Shaping a nanobody against a PaaD-like protein

The starting design was a 123-residue nanobody that sat with all three CDR loops against a PaaD-like protein (DUF59) from Acidobacteriaceae. All structures and binding outcomes described here were computed rather than measured.

Target sequence: MPLTEAEIRDALRDVYDPELPVNIVDLGLVYKVDLAADPDAPGLVPKQKVIIDLTLTTPGCPSHAQITEQIRNRLAGLQEVSTTEVNLVWEPKWSPARISLEAQQKLGIA

Starting nanobody: AVQLQASGGGFVQPGGSLRLSCAASGFTSSSYVMGWFRQAPGKEREFVSAILVGSGYTYYADSVKGRFTISRDNSKNTVYLQMNSLRAEDTATYYCAASRLLSLRNIESYQYWGQGTQVTVSS

A model of the two together, with the target as the first chain:
């Protein structure tokens, strides 16, 4: 069975912000997950390319390389993923309202 | 208007301790970050530690982990930096800062700055 966007987002809940005690999905940093079949990829199972639109809590944050590497490493552990592309995007602008309610409570802002 | 007042600097011998204080006024909620930065002569201002005032979550630069402790007293709108096992390289002007953004170590995210307080560690 091919992976779904929801399954990718669930995997990304293992990826944490390097400063805050909240995963990148609950912080609202994952704007988009695209999946495309990759029929030319080698292996025993059908493979998919994953394309992630990622934002950051502040412009110019030096942490984006760390988060991007963690995303690639986490998704590389999935047999169905051939490659992961991470695009850094700034529109729409991130705000604390994008944080899940549970995570807002954990951070003391809800 | 938001105002920050830092205090507690001084002269101390290596291995000694100091406690810095930063009193904040003008915030209408606890949804903000308070942080400490330091600047030695001829160097760029660098991150030391930060705290999410609303939850008490703390974050430290690697160079001070295990030696410095940031804490808060929300009844006084004050954060503290307890500096133990001080070394000569800790000599700097220390600045407290505050931000309504949720980035802890990024100096550009800090919107409000207190005056500096000097910490000198020398034998």
């Amino acid at each position: 069975m091919p992976l779904t966007e929801a399954e990718i987002r669930d995997a990304l809940r293992d990826v944490y912000d390097p400063e805050l005690p909240v995963n990148i999905v609950d912080l609202g940093l994952v704007y988009k997950v695209d999946l495309a079949a990759d029929p030319d990829a080698p292996g025993l199972v059908p493979k998919q390319k994953v394309i992630i639109d990622l934002t950051l809590t502040t412009p110019g944050c030096p942490s984006h390389a760390q988060i991007t590497e963690q995303i690639r490493n986490r998704l590389a552990g999935l047999q169905e993923v051939s490659t992961t592309e991470v695009n850094l995007v700034w529109e729409p602008k991130w705000s604390p309202a994008r944080i899940s309610l549970e995570a807002q409570q954990k951070l003391g802002i809800a | 208007a938001v105002q920050l007042q830092a205090s507690g600097g001084g002269f101390v011998q290596p291995g000694g301790s100091l406690r810095l204080s930063c009193a904040a006024s003008g915030f209408t909620s606890s949804s903000y970050v308070m942080g400490w930065f330091r600047q030695a002569p001829g160097k760029e201002r660098e991150f030391v530690s930060a705290i999410l005032v609303g939850s008490g979550y703390t974050y430290y630069a690697d160079s001070v982990k295990g030696r410095f402790t940031i804490s808060r007293d929300n009844s006084k709108n004050t954060v503290y930096l307890q500096m133990n096992s001080l070394r000569a390289e800790d000599t700097a002007t220390y600045y407290c800062a505050a931000s309504r953004l949720l980035s802890l170590r990024n100096i550009e995210s800090y919107q409000y700055w207190g005056q500096g307080t000097q910490v000198t560690v020398s034998s």

Numbering runs sequentially along each chain, without an antibody scheme, and residues are the nanobody's unless assigned to the target. The interface centred on target Glu19. Tyr57 hydrogen-bonded to its backbone, Tyr59 and Leu104 lay against it, and Arg105 formed a salt bridge with it. Nearby, Tyr57 met target Pro21 and Leu104 met target Leu20. Leu52 and Ser55 rested on target Leu107, and Ser31 and Leu102 on target Ile109. Each mutant was built from, and compared with, the best design so far, and only improvements were carried forward.

The first mutant had tyrosine in place of Ser55, phenylalanine in place of Tyr57 and asparagine in place of Ser103. According to the structural model, these decreased binding, and no reliable pose emerged. Phenylalanine lacks the hydroxyl for bonding to the backbone of target Glu19, and tyrosine may have crowded target Leu107, but neither effect was isolated.

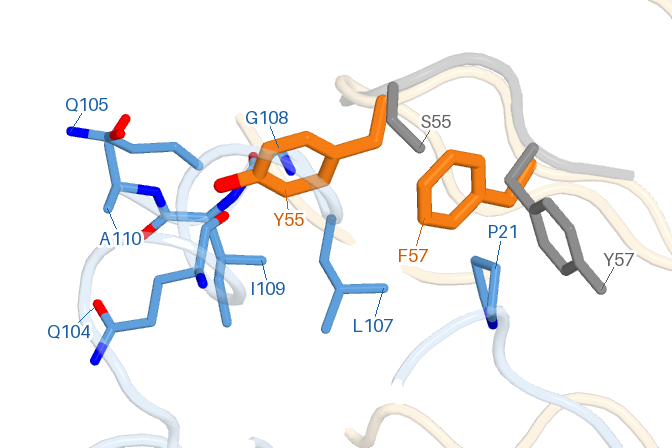
Tyrosine in place of Ser55 and phenylalanine in place of Tyr57, overlaid on the earlier pose near target Pro21 and Leu107, with old side chains gray, new ones orange and target residues blue. These views use one predicted model apiece and draw its polar contacts as dashes; the text goes by what most predictions agree on, which may be fewer bonds.

Next came isoleucine in place of Leu101. Of the two, this mutant and the starting design, neither was the better predicted binder. Leucine had only grazed target Thr58, so its isomer's lack of a steady contact probably cost little.

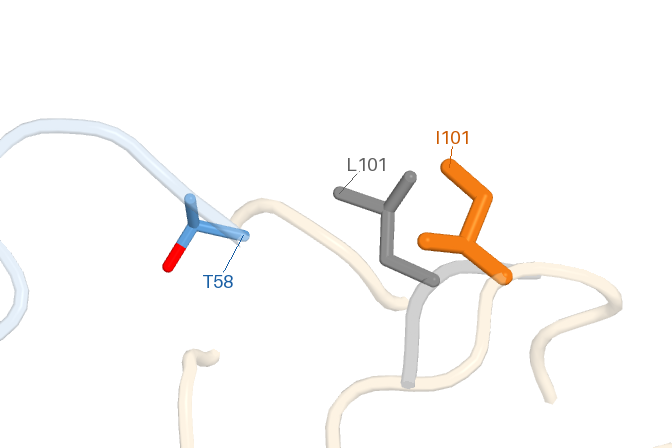
Isoleucine in place of Leu101, with target Thr58.

Threonine in place of Ser31 and leucine in place of Tyr57 amounted to a neutral change in predicted binding. Leucine still covered target Pro21, Tyr59 took over the hydrogen bond to target Glu19, and Tyr32 reached target Pro96 and Ile109. These gains may have offset the loss of position 31's contact, Arg105's salt bridge and Leu104's packing against target Leu20.

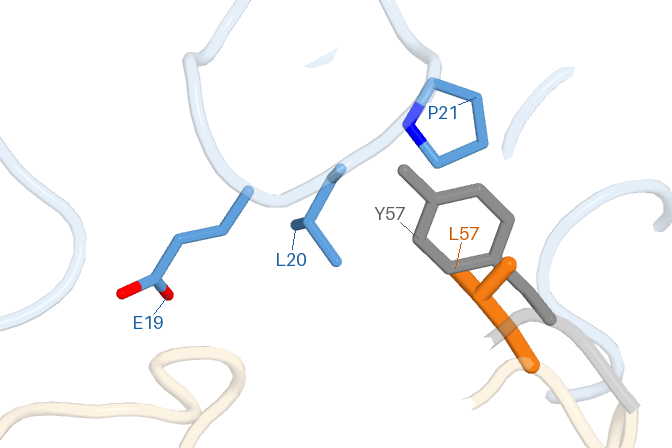
Leucine in place of Tyr57, with target Glu19, Leu20 and Pro21.

Tryptophan in place of Ser55, asparagine in place of Arg105 and methionine in place of Asn106 decreased binding in the model, leaving the pose uncertain. Neutral asparagine cannot form a salt bridge with target Glu19, and tryptophan may have been too bulky beside target Leu107.

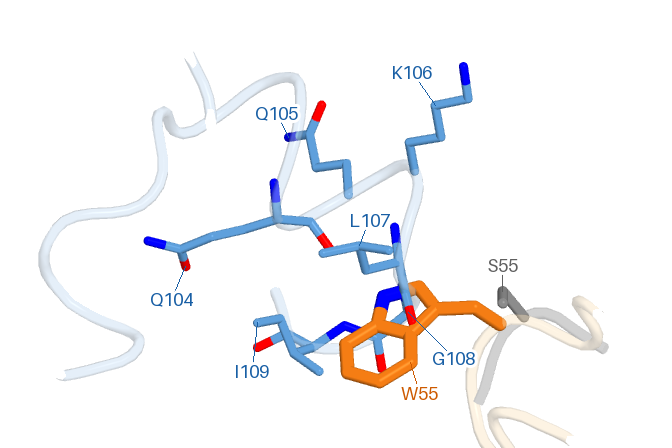
Tryptophan in place of Ser55, overlaid on the earlier pose near target Lys106, Leu107 and Gly108.

With phenylalanine in place of Leu102 and alanine in place of Ser103, neither mutant nor parent was the better predicted binder. The ring kept the contact with target Ile109 and added target Pro96, while Ala103 and Asn106 engaged target Thr58. Extra contacts thus brought no evident benefit.

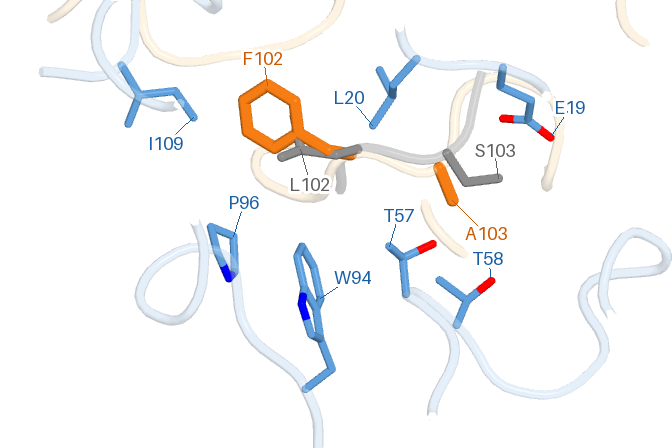
Phenylalanine in place of Leu102 and alanine in place of Ser103, with target Thr58, Pro96 and Ile109.

Phenylalanine in place of Tyr57, tyrosine in place of Leu102 and asparagine in place of Arg105 were a downgrade to predicted binding. The nanobody could not be placed reliably, plausibly because two side-chain links to target Glu19, the hydrogen bond and the salt bridge, were removed together.

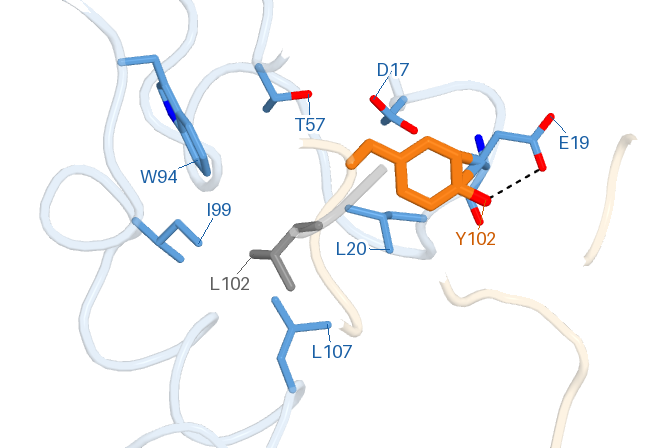
Tyrosine in place of Leu102, with target Leu20, Thr57 and Trp94.

Another mutant carried tyrosine in place of Leu52, phenylalanine in place of Leu104 and aspartate in place of Asn106. The model indicated weaker binding and gave no dependable pose. The leucines had fitted against target Leu107 and Leu20, where rigid rings may fit less easily, although the new charge could also have contributed.

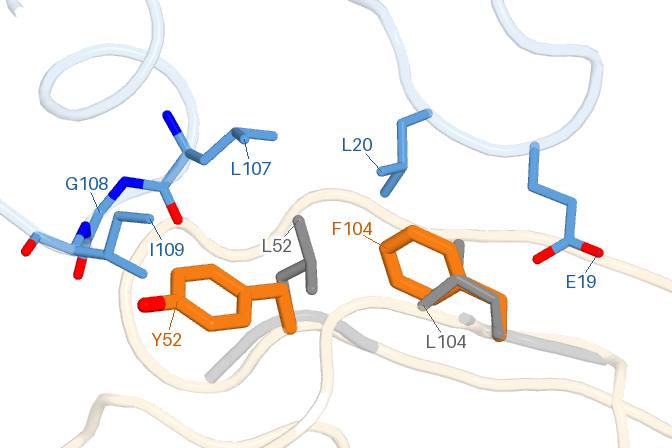
Phenylalanine in place of Leu104 and tyrosine in place of Leu52, overlaid on the earlier pose near target Leu20 and Leu107.

Alanine in place of Ser55 was then tried alone. Of the two designs, the better predicted binder was the starting one. Serine had rested on target Leu107, and removing just its hydroxyl left the pose unresolved, which that contact does not readily explain.

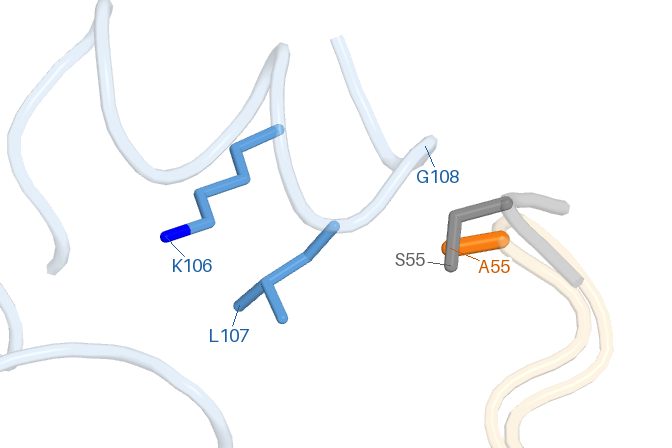
Alanine in place of Ser55, with target Lys106, Leu107 and Gly108.

Aspartate in place of Ser31, phenylalanine in place of Leu52 and threonine in place of Arg105 counted as a predicted downgrade, with no trustworthy pose. Threonine has neither arginine's reach nor its charge for pairing with target Glu19, and aspartate may have been a poor neighbour for the nonpolar target Ile109.

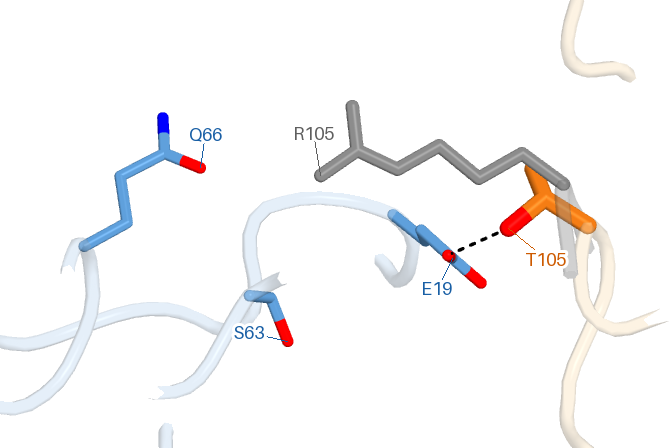
Threonine in place of Arg105, with target Glu19, Ser63 and Gln66.

Arginine in place of Tyr57 decreased modelled binding, and the complex became uncertain. Although the acidic target Glu19 lay nearby, tyrosine had bonded to its backbone and covered target Pro21. This spot probably suited a nonpolar surface better than a flexible, charged chain.

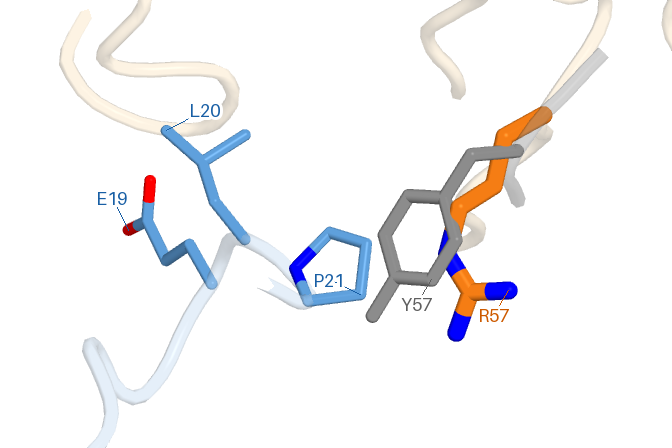
Arginine in place of Tyr57, with target Glu19, Leu20 and Pro21.

Asparagine in place of Leu101 came with glutamine in place of Leu104. Between mutant and parent, the better predicted binder was the parent. The mutant had no convincing pose, perhaps because a polar amide was a poor replacement for leucine against target Leu20. Position 101 had made little contact, but could not be excluded.

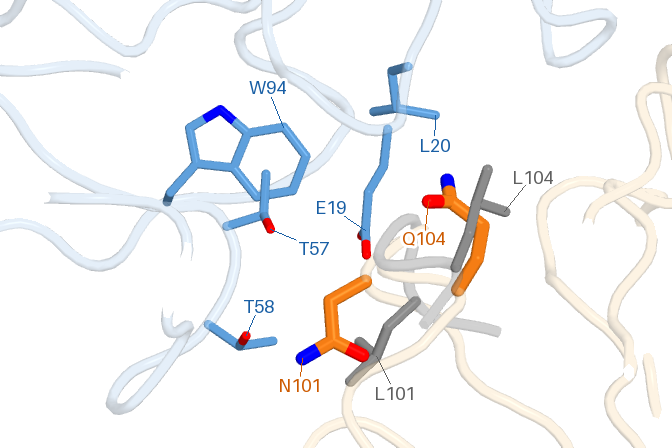
Glutamine in place of Leu104 and asparagine in place of Leu101, with target Glu19, Leu20 and Thr58.

Aspartate in place of Arg100 was an upgrade to predicted binding, and this mutant became the best design so far. Neither side chain touched the target steadily, yet Tyr32 gained contacts with target Pro96 and Ile109, and Leu52 with target Leu20. The charge reversal presumably acted indirectly, perhaps through the shape of CDR3.

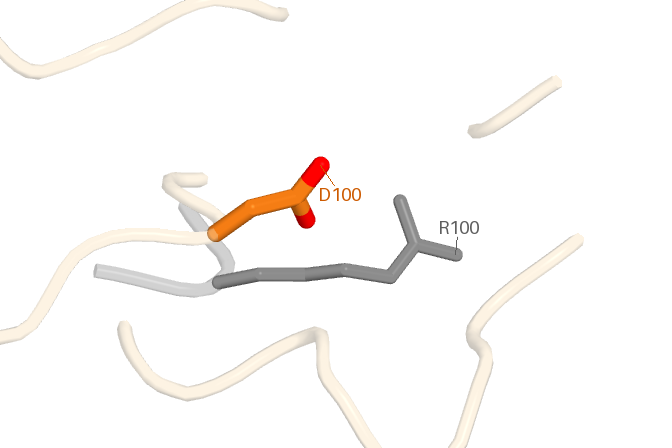
Aspartate in place of Arg100, with no target residue close enough to draw.

Alanine in place of Ser55, leucine in place of Tyr57 and isoleucine in place of Leu101 decreased computed binding relative to the Asp100 design. All three positions kept their packing partners, and Tyr59 again supplied the hydrogen bond to target Glu19. The cost may have arisen elsewhere, since Leu52 and Leu104 lost target Leu20, and Arg105 no longer lay against target Glu19.

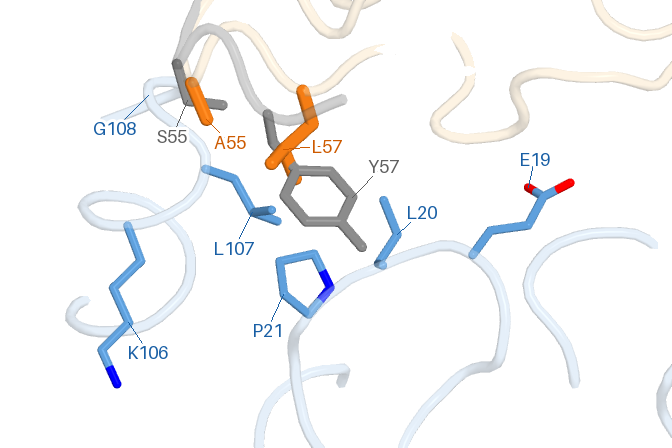
Alanine in place of Ser55 and leucine in place of Tyr57, with target Pro21 and Leu107.

Leucine in place of Tyr57 was next combined with glycine in place of both Ser103 and Ser109. Of this mutant and the best design so far, the better predicted binder was the mutant, so all three were kept. Leu57 covered target Pro21 while Tyr59 bonded to the backbone of target Glu19. Leu102 exchanged contacts with target Thr57 and Pro96 for target Trp94, Asn106 gained a hydrogen bond to target Thr58, and Leu52 left target Leu20. The glycines, like the serines, only brushed the target and may have let CDR3 settle differently, though no substitution could be credited alone.

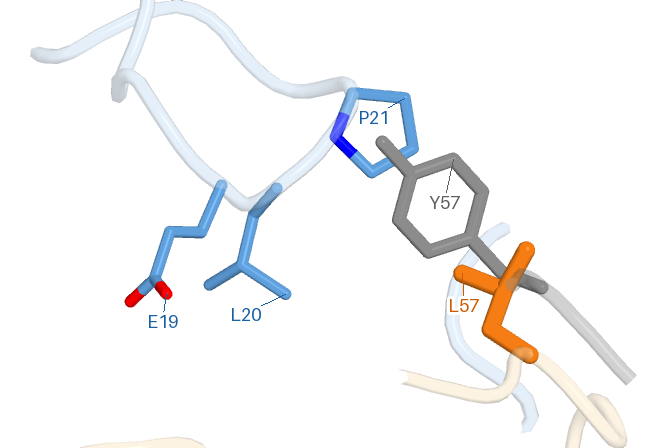
Leucine in place of Tyr57, beside target Glu19, Leu20 and Pro21.

Threonine in place of Ser31, alanine in place of Ser55 and glutamate in place of Leu101 were neutral for predicted binding and were not kept. Position 31 still lacked a steady partner, Ala55 made a backbone-to-backbone hydrogen bond with target Leu107, and Glu101 formed a salt bridge with target Lys93. Pairing charges means partly stripping them of water, which may have cancelled any gain.

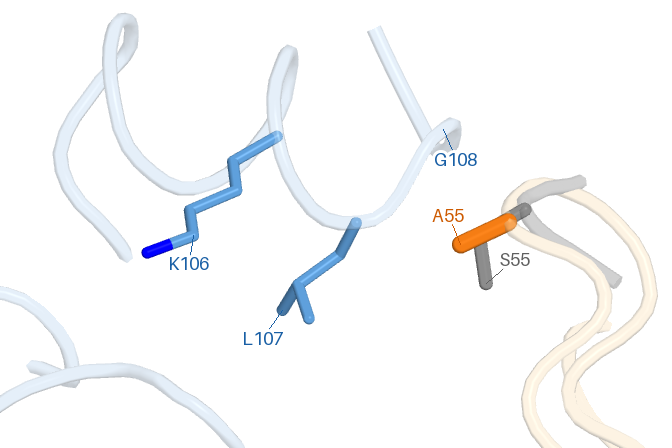
Alanine in place of Ser55, near target Lys106, Leu107 and Gly108.

Leucine in place of Tyr32, together with alanine in place of Ser55, increased binding according to the model, and both were carried forward. Leu32 retained the contacts with target Pro96 and Ile109, a nonpolar patch suited to an aliphatic chain. Ala55 added its backbone bond to target Leu107, while Leu101 settled against target Trp94 and Leu102 against target Thr57. Since alanine alone had been unfavorable in the starting design, its effect probably depended on its surroundings, or leucine supplied the gain.

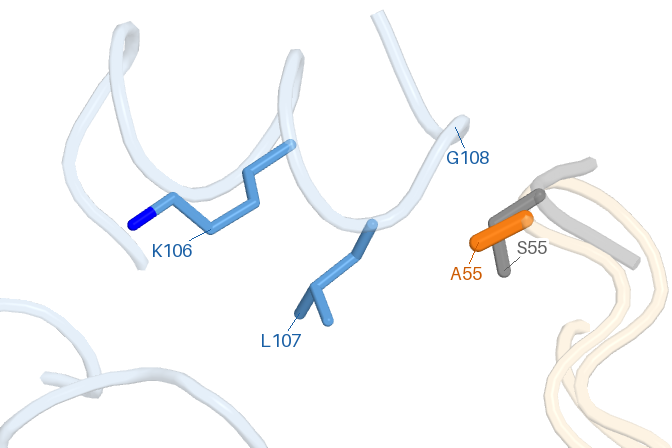
Alanine in place of Ser55, beside target Lys106, Leu107 and Gly108.

Isoleucine in place of Ser31, leucine in place of Val53 and aspartate in place of Gln111 followed. Of the mutant and the best design so far, the mutant was expected to bind better, and it was adopted. None of these positions contacted the target steadily before or after, and Leu102 lost a contact with target Leu20, so the contacts did not explain the gain.

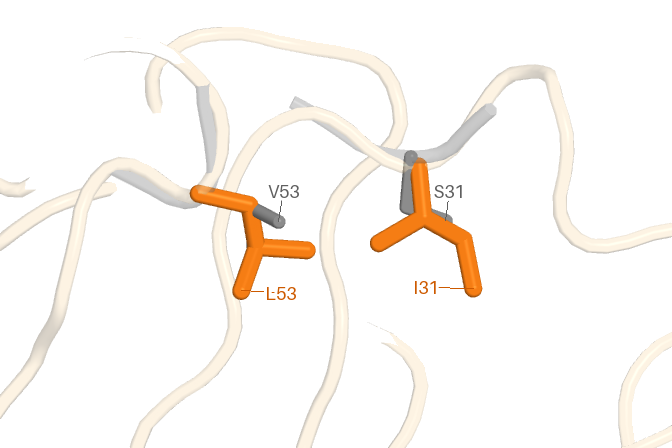
Isoleucine in place of Ser31 and leucine in place of Val53, with no target residue close enough to draw.

That mutant was the best design overall, with a confidently modelled interface and far better predicted binding than the start. It carried Ile31, Leu32, Leu53, Ala55, Leu57, Asp100, Gly103, Gly109 and Asp111.

Final nanobody: AVQLQASGGGFVQPGGSLRLSCAASGFTSSILVMGWFRQAPGKEREFVSAILLGAGLTYYADSVKGRFTISRDNSKNTVYLQMNSLRAEDTATYYCAASDLLGLRNIEGYDYWGQGTQVTVSS

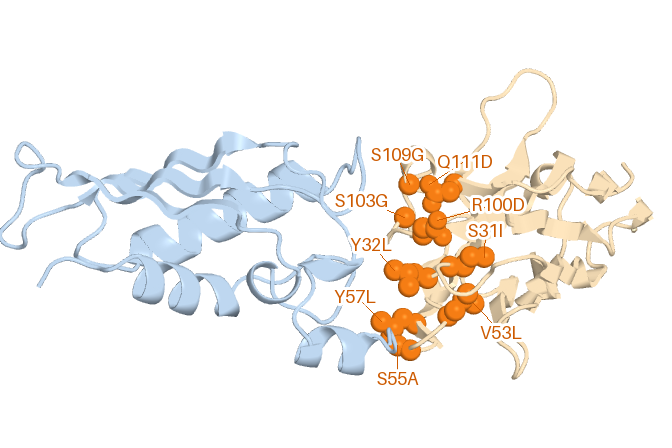
The whole final complex, with the target pale blue, the nanobody pale orange and side chains that differ from the start as orange spheres.

Overall, the predictions favored a binder that surrounded target Glu19, with Arg105 pairing with its charge and Tyr59 bonding to its backbone. Around that centre they favored leucines on nonpolar surfaces: Leu104 on target Leu20, Leu57 on target Pro21, Leu52 on target Leu107, Leu32 on target Pro96 and Ile109, and Leu101 and Leu102 on target Trp94. A small residue at 55 allowed a close approach to target Leu107, and polar Asn106 bonded to target Thr58 and the backbone of target Pro59. Outside the direct contacts, aspartate was preferred to arginine at 100.

The predictions disfavored arginine at 57. On the weaker evidence of combined substitutions, they also argued against giving up Arg105, placing aromatic rings at 52, 55 or 104, and making position 104 polar.